# Side-chain preferences of a minibinder against a Flavobacteriales ATPase

The target was an ATPase from Flavobacteriales, possibly a single domain of it.

Target sequence: MCESNLKIAFTGPESSGKTTLANWVAESLGLKLSPEYAREYLQIHETYTQETLDIMAQVQFDRNNSAHVCDTEMLVFAVWSMEKYGNVSPFIQHLLFNQTIQHYFLCSPDIPWEYDPLRENPHDREQLFEKYHVLLEKYQFNYTILKGSLHERKSLLSARIGELKNG

Starting binder sequence: QKYAQDLTPEERAKYRMELIVEFYEQGQLEPAGAAVKKFSKDKELYKQLLKLREKAKSPKKKAAVEAAIKLLEELNQ

Backbone model:
């Protein structure tokens, strides 16, 4: 698989360093980044419905189509839908199985360098992390867990991207 | 406050139209376009947009309705 087909995504619970690492790798390698849309939506709209969650997912899907580095993807919307509504809409399921992510980087919430005061306690983030991990295994998606210090995560990320480029 | 499962097809399409038009009026082009894509097969939505085009009086609402119609027509070519 050549560099022009490289498409990686950062996934996992909130406040797990996804955006920091996505920005860093995109800048370091000169790759087009797809920024997380949900943050932009929630800055304007304090509430949402399952229908507008589907709309947010479509925006993210469309951004991801033209990018090499995705600051998140459809697993986030699937987990979010299950946690908030107890189900995943057929719309999000369709997007999930039609996204073309080559490799997922699952970000662990053990990150003392970032804090999001708008989010739940740390135990909820660990439980969400396990839900992402289960889905990645269930769907047989290719993934790497990023945990530890920022330096350690950057090193592992660089190593795995090197492997993807070389086969 | 009606739930989607309680709405007639016409009522549901009107809700969807209002959502799309509001996104366009607020300049939120990405979710506006995403909503049109999501509902692109709702034939009643197209009818509701055409009705609103005839009734709309403000330039902002007229522009929003025209943008929605244009994209919907493009998606269904």
């Amino acid at each position: 698989m050549c560099e022009s087909n490289l498409k990686i995504a950062f996934t996992g619970p909130e406040s797990s360093g996804k955006t920091t690492l996505a920005n860093w790798v995109a800048e370091s390698l000169g790759l087009k980044l797809s920024p997380e849309y949900a943050r932009e939506y929630l800055q304007i709209h304090e509430t949402y419905t399952q229908e507008t969650l589907d709309i947010m997912a479509q925006v993210q899907f469309d951004r991801n189509n033209s990018a090499h580095v995705c600051d998140t993807e459809m697993l986030v919307f699937a987990v979010w839908s299950m946690e908030k509504y107890g189900n995943v809409s057929p719309f999000i399921q369709h997007l999930l199985f039609n996204q073309t992510i080559q490799h997922y980087f699952l970000c662990s919430p053990d990150i003392p360098w970032e804090y999001d005061p708008l989010r739940e306690n740390p135990h909820d983030r660990e439980q969400l992390f396990e839900k992402y991990h289960v889905l990645l295994e269930k769907y047989q998606f290719n993934y790497t867990i990023l945990k530890g210090s920022l330096h350690e995560r950057k090193s592992l990320l660089s190593a795995r991207i090197g492997e993807l480029k070389n086969g | 406050q009606k739930y989607a499962q309680d709405l007639t097809p016409e009522e549901r399409a009107k809700y969807r139209m209002e959502l799309i038009v509001e996104f366009y009026e607020q300049g939120q082009l990405e979710p506006a376009g995403a909503a049109v894509k999501k509902f692109s097969k709702d034939k009643e939505l197209y009818k509701q947009l055409l009705k609103l085009r005839e009734k709309a009086k403000s330039p902002k609402k007229k522009a929003a309705v025209e943008a929605a119609i244009k994209l919907l027509e493009e998606l269904n070519q």

All structures were predicted, and every binding outcome was computed from them rather than measured.

## 1. Lys38 to Tyr, Lys61 to Arg

Lys38, in the binder's third helix, lay against target Glu51, Asp54 and Phe91 and formed a salt bridge with Asp54. Binder Lys61, in the fifth helix, had no stable contact. For the variant with Tyr38 and Arg61, predicted binding improved, and it became the parent sequence.

Tyr38 kept the same neighbours, hydrogen-bonded to target Asp54 and also reached Ile55, while Arg61 stayed out of contact. The ring plausibly covered this partly nonpolar patch better while still offering a polar group, although neither mutation was tested alone.

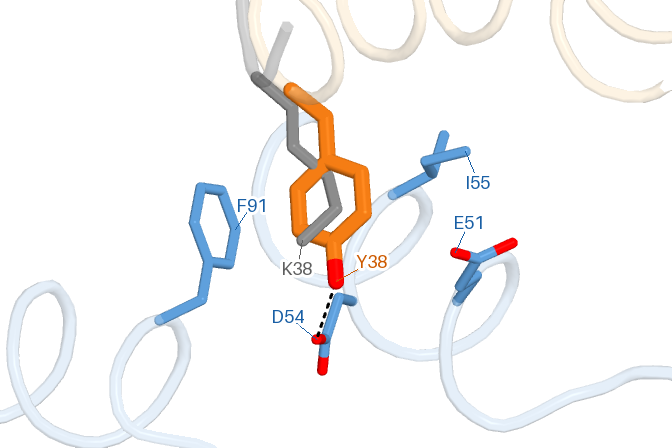
Binder Lys38 to Tyr, with the old side chain in gray, the new one in orange, and target Glu51, Asp54, Ile55 and Phe91 in blue. These views use one predicted model apiece and draw its polar contacts as dashes; the text goes by what most predictions agree on, which may be fewer bonds.

## 2. Gln28 to Ile, Tyr38 to His

Binder Gln28, in a loop, touched target Ile44 and hydrogen-bonded to His45, while binder Tyr38 covered the patch around target Asp54. Replacing them with Ile and His amounted to a large downgrade in predicted binding.

The binder could not be placed reliably, so no new contacts could be read. Isoleucine lacks a hydrogen-bonding side chain and histidine is shorter than tyrosine, so either site may have suffered.

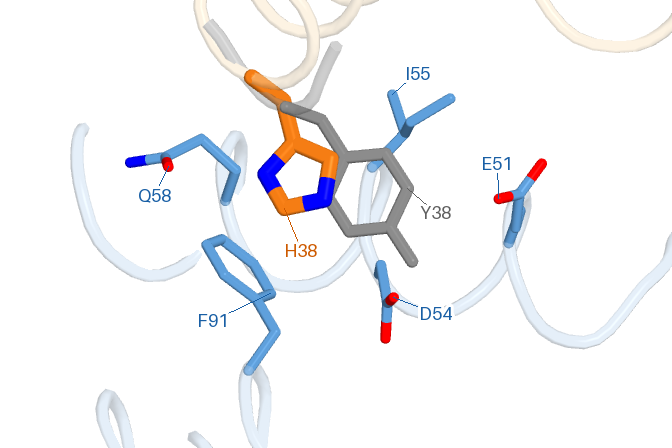
Binder Tyr38 to His, with target Glu51, Asp54, Ile55, Gln58 and Phe91.

## 3. Arg16 to Lys, Phe39 to Met

Arg16, in the binder's second helix, formed a salt bridge with target Glu51, and Phe39, in its third, rested on target Glu51 and Ile55. The computed effect of the two mutations on binding was detrimental.

Lys16 lost the salt bridge and Met39 retained only Glu51. New contacts from binder Ala34 to target Val59 and binder Lys37 to target Gln58 did not compensate. Conserving charge and hydrophobicity was apparently insufficient, perhaps because arginine's reach or the ring's shape mattered.

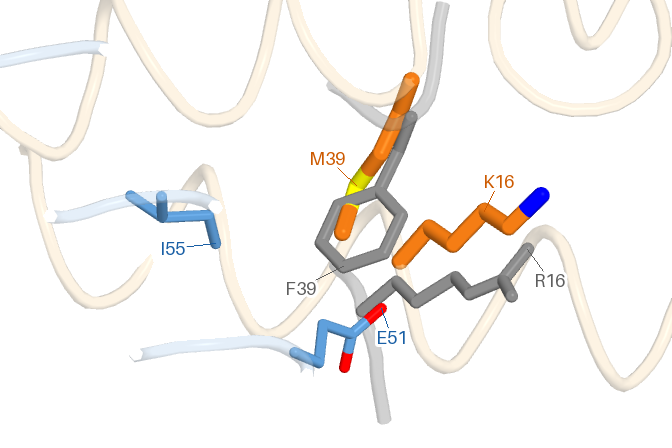
Binder Phe39 to Met and Arg16 to Lys, with target Glu51 and Ile55.

## 4. Gln28 to Val, Lys37 to Tyr, Phe39 to Arg

In the parent sequence, Gln28 met target Ile44 and His45, third-helix Lys37 paired with target Asp62, and Phe39 lay on target Glu51 and Ile55. Introducing Val, Tyr and Arg, respectively, was predicted to lower binding sharply.

No dependable model of the complex emerged. Removing a hydrogen-bonding group, a positive charge and a nonpolar ring together may explain this, but their shares could not be separated.

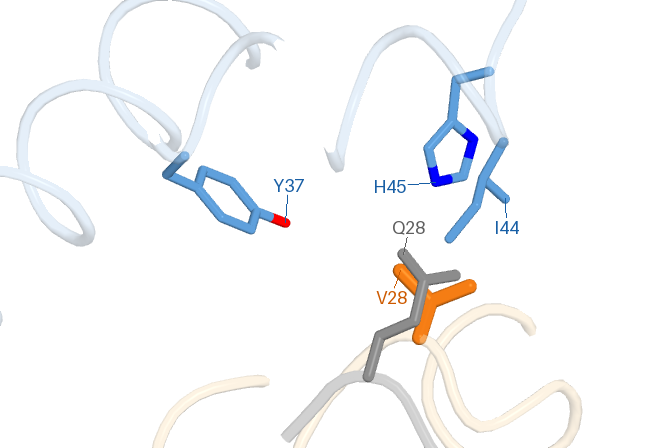
Binder Gln28 to Val, with the variant superposed on the parent's pose beside target Tyr37, Ile44 and His45.

## 5. Ala4 to Glu, Gln28 to Glu, Ser40 to Gly

Binder Ala4, in the first helix, and Ser40, in a loop, had no lasting contacts, whereas Gln28 engaged target Ile44 and His45. For this triple variant, modelled binding improved, and it became the parent sequence, retaining Tyr38 and Arg61.

Glu28 kept the Ile44 contact and the hydrogen bond, and now also packed against His45. Binder Lys37 gained target Gln58, Gly40 remained unengaged, and Glu4 approached the like-charged target Glu51. A carboxylate may be a better partner for histidine than an amide, but the gain belonged to the three mutations jointly.

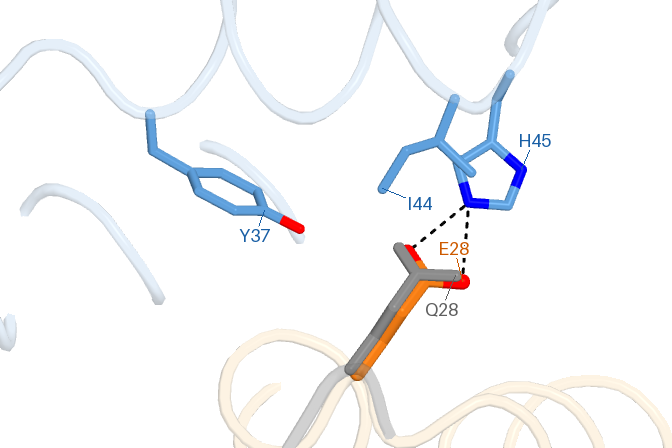
Binder Gln28 to Glu, with target Tyr37, Ile44 and His45.

## 6. Phe23 to Glu, Ala34 to His, Phe39 to Lys

The binder's second-helix Phe23 touched target Tyr41, its third-helix Ala34 touched Gln58, and its Phe39 touched Glu51 and Ile55. The three mutations represented a severe downgrade in expected binding.

The binder adopted a different pose, with His34 against target Phe97 and neither Glu23 nor Lys39 in stable contact. Charges in place of two aromatic rings, together with added bulk at position 34, probably made the original site unsuitable.

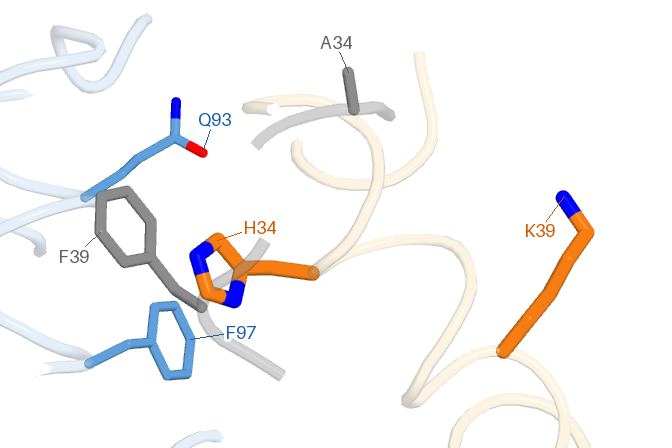
Binder Ala34 to His and Phe39 to Lys, with the parent superposed on the new pose beside target Gln93 and Phe97.

## 7. Phe23 to Met, Glu28 to Leu, Tyr38 to Arg

Binder Phe23 rested on target Tyr41, while binder Glu28 and Tyr38 hydrogen-bonded to target His45 and Asp54, respectively. The predicted effect of mutating all three was strongly detrimental.

The binder's placement was too uncertain for contacts to explain the result. Arginine might in principle suit the acidic target Glu51 and Asp54, but any such benefit failed to rescue this combination.

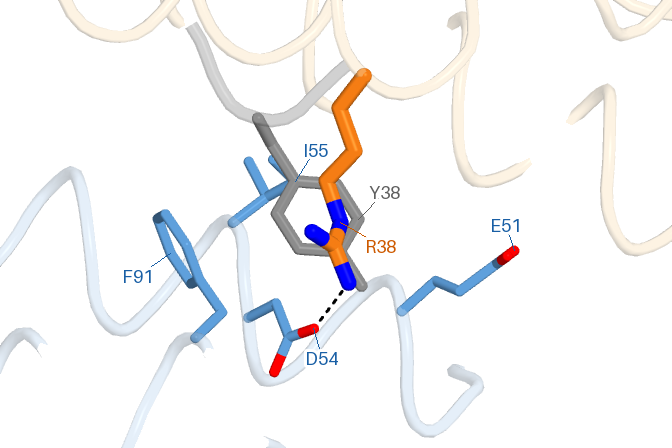
Binder Tyr38 to Arg, with target Glu51, Asp54, Ile55 and Phe91.

## 8. Glu4 to Ala, Pro31 to Leu, Lys37 to Arg

Binder Glu4 lay near target Glu51. In the binder's third helix, Pro31 sat on target Tyr37 and Val59, and Lys37 engaged target Gln58 and Asp62. Introducing the three mutations was expected to lower binding greatly.

Ala4 removed the close approach of like charges. Leu31 kept target Tyr37 but exchanged Val59 for Tyr41, which binder Phe23 no longer touched. Arg37 preserved the Asp62 salt bridge but lost Gln58. The larger leucine may have displaced Phe23, although its effect was not isolated.

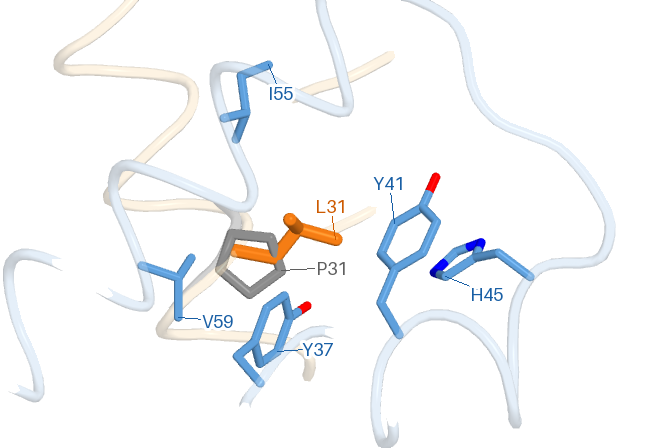
Binder Pro31 to Leu, with target Tyr37, Tyr41, His45, Ile55 and Val59.

## 9. Tyr15 to Arg, Pro31 to Ala

Tyr15, in the binder's second helix, only grazed target Thr49 and Glu51, while binder Pro31 lay against target Tyr37 and Val59. For the variant with Arg15 and Ala31, predicted binding remained essentially unchanged, and the parent sequence was kept.

Arg15 made no persistent contact, and Ala31 lightly brushed target Tyr37, Ile55 and Val59. A small side chain seemed adequate at position 31, even without proline's ring.

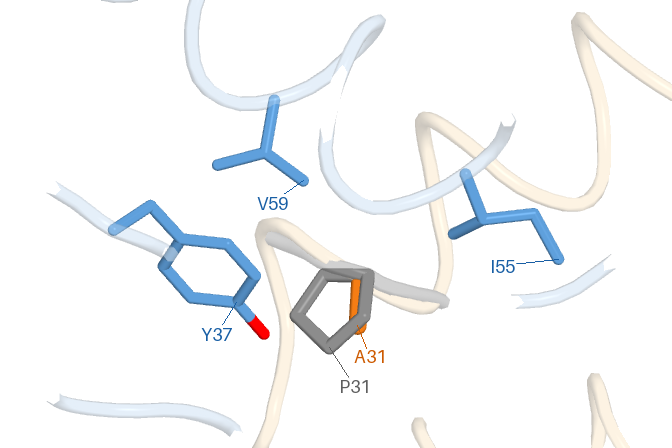
Binder Pro31 to Ala, with target Tyr37, Ile55 and Val59.

## 10. Pro31 to Ala, Leu52 to Glu, Leu71 to Lys

Binder Pro31, the partner of target Tyr37 and Val59, was mutated alongside Leu52 and Leu71, which lay off the interface in the binder's fourth and fifth helices. The set could be regarded as neutral for predicted binding and was not carried forward.

Ala31 again made only glancing contacts. The new charges did not engage the target, which probably explains why they were tolerated.

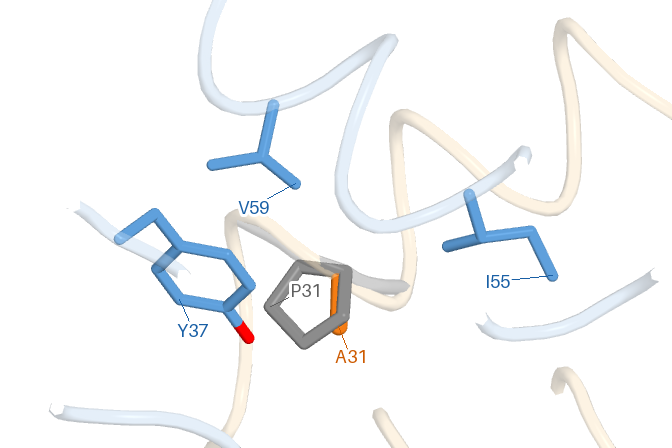
Binder Pro31 to Ala beside target Tyr37, Ile55 and Val59.

## 11. Pro31 to Ala, Lys55 to Glu

The same mutation opposite target Tyr37 and Val59 was paired with a charge reversal at binder Lys55, a fourth-helix residue without a stable target partner. The modelled effect on binding was neutral, and the parent sequence stood.

Glu55 remained out of contact and Ala31 skimmed the same surface, again suggesting that alanine could stand in for proline.

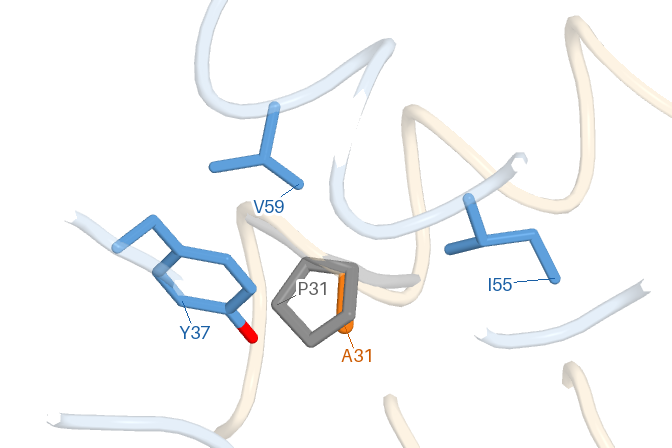
Binder Pro31 to Ala, shown with target Tyr37, Ile55 and Val59.

## 12. Ala34 to Glu, Tyr38 to His

Binder Ala34 touched target Gln58, and binder Tyr38 covered target Glu51, Asp54, Ile55 and Phe91. Introducing Glu and His lowered computed binding by a wide margin.

Glu34 reached target Gln58 and Val59 but came close to the negative Asp62, while His38 lost Glu51 and the hydrogen bond to Asp54. The pose shifted, separating binder Pro31 from target Val59, binder Lys37 from Gln58, and binder Glu30 from the like-charged target Glu40. Repulsion and the lost hydrogen bond may both have contributed; His38 had also appeared in design 2, but never alone.

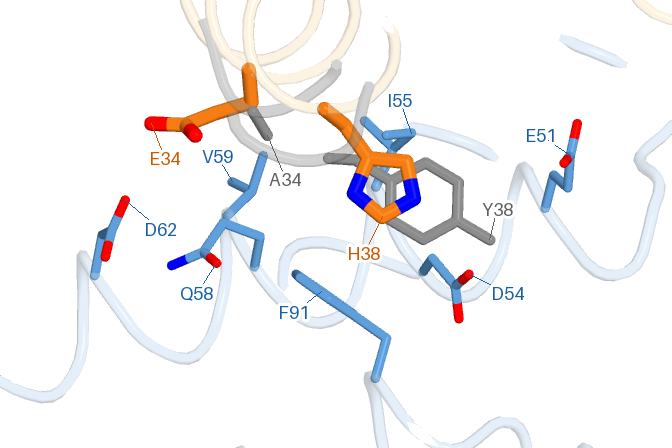
Binder Tyr38 to His and Ala34 to Glu, with target Glu51, Asp54, Ile55, Gln58, Val59, Asp62 and Phe91.

## 13. Leu7 to Met, Gln26 to Asn, Lys43 to Glu

Binder Leu7, Gln26 and Lys43, in a loop, the second helix and the fourth helix respectively, had no consistent target contacts. For this variant, expected binding stayed about level, and the mutations were not retained.

None of the replacements engaged the target either, so the interface was presumably undisturbed.

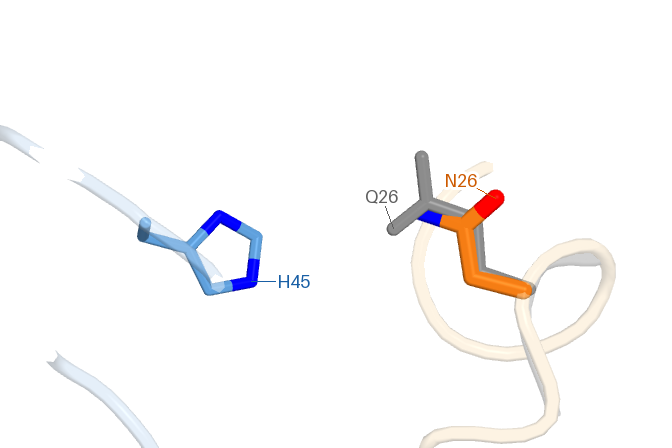
Binder Gln26 to Asn, with target His45.

## 14. Pro31 to Gln, Lys37 to Leu

Binder Pro31 sat against target Tyr37 and Val59, while binder Lys37 touched target Gln58 and formed a salt bridge with Asp62. Together, the mutations were a major downgrade in predicted binding.

Gln31 hydrogen-bonded to target Tyr37 and packed against it, Tyr41 and Ile55, but left Val59. Leu37 kept only Gln58, and binder Phe23 gained target His45. The added contacts apparently could not offset the lost salt bridge, the extra bulk at position 31, or both.

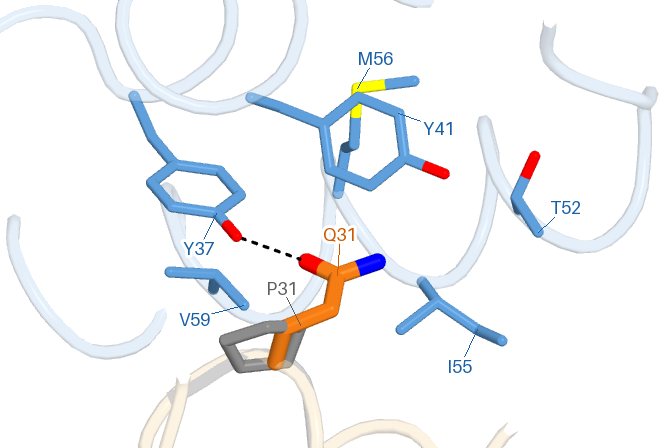
Binder Pro31 to Gln, with target Tyr37, Tyr41, Thr52, Ile55, Met56 and Val59.

## 15. Phe23 to Leu, Pro31 to Ala

Binder Phe23 lay on target Tyr41, and binder Pro31 on target Tyr37 and Val59. The predicted effect of the two mutations on binding was unfavorable.

Leu23 lost Tyr41 and only grazed target His45, while Ala31 made its usual light contacts. Because Ala31 had been tolerated in three other designs, loss of the aromatic contact at position 23 was the likelier cause.

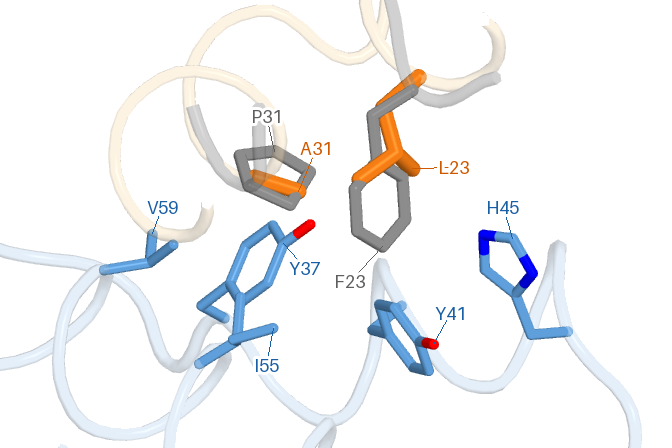
Binder Pro31 to Ala and Phe23 to Leu, with target Tyr37, Tyr41, His45, Ile55 and Val59.

## The final design and the target's preferences

Design 5 was the best overall, combining Lys38 to Tyr and Lys61 to Arg with Ala4 to Glu, Gln28 to Glu and Ser40 to Gly. Its interface was modelled with confidence, and its predicted binding was far better than that of the starting binder.

Final binder sequence: QKYEQDLTPEERAKYRMELIVEFYEQGELEPAGAAVKYFGKDKELYKQLLKLREKAKSPKRKAAVEAAIKLLEELNQ

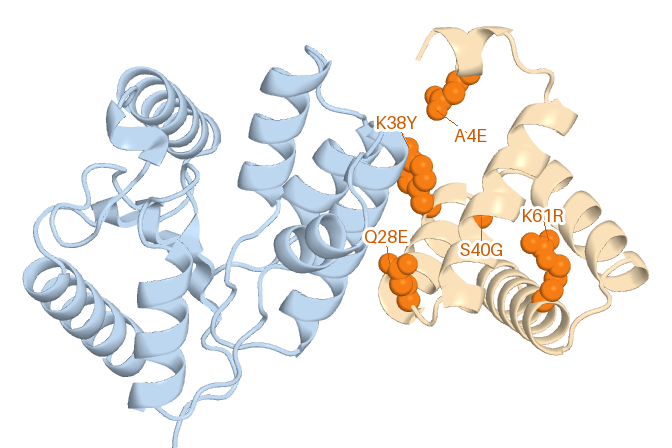
The final complex, with the target in pale blue, the binder in pale orange and side chains differing from the start as orange spheres.

The binder's third helix carried most of the interface. The predictions favored aromatic residues at positions 38 and 39 over target Glu51 and Ile55, with Tyr38 also reaching Phe91 and hydrogen-bonding to Asp54. They favored small residues at binder positions 31 (Pro or Ala) and 34 (Ala), and Lys37 opposite target Asp62. Outside this helix, they favored binder Phe23 against target Tyr41 and a hydrogen-bonding Glu28 beside target His45.

Binder Leu19 on target Thr52, binder Ala35 on target Ile55 and the salt bridge from binder Glu30 to target Arg63 were never varied, so their importance remained untested. The early salt bridge from binder Arg16 was not among the final contacts.

The predictions disfavored designs that replaced the aromatic residues at binder positions 23, 38 or 39, enlarged 31 or 34, made 28 aliphatic or removed the charge at 37, while several mutations away from the interface were tolerated. Because every design combined mutations, these preferences remained inferences: the target appeared to suit a binder with small residues at the centre of the interface, flanked by aromatic rings and well-matched polar groups.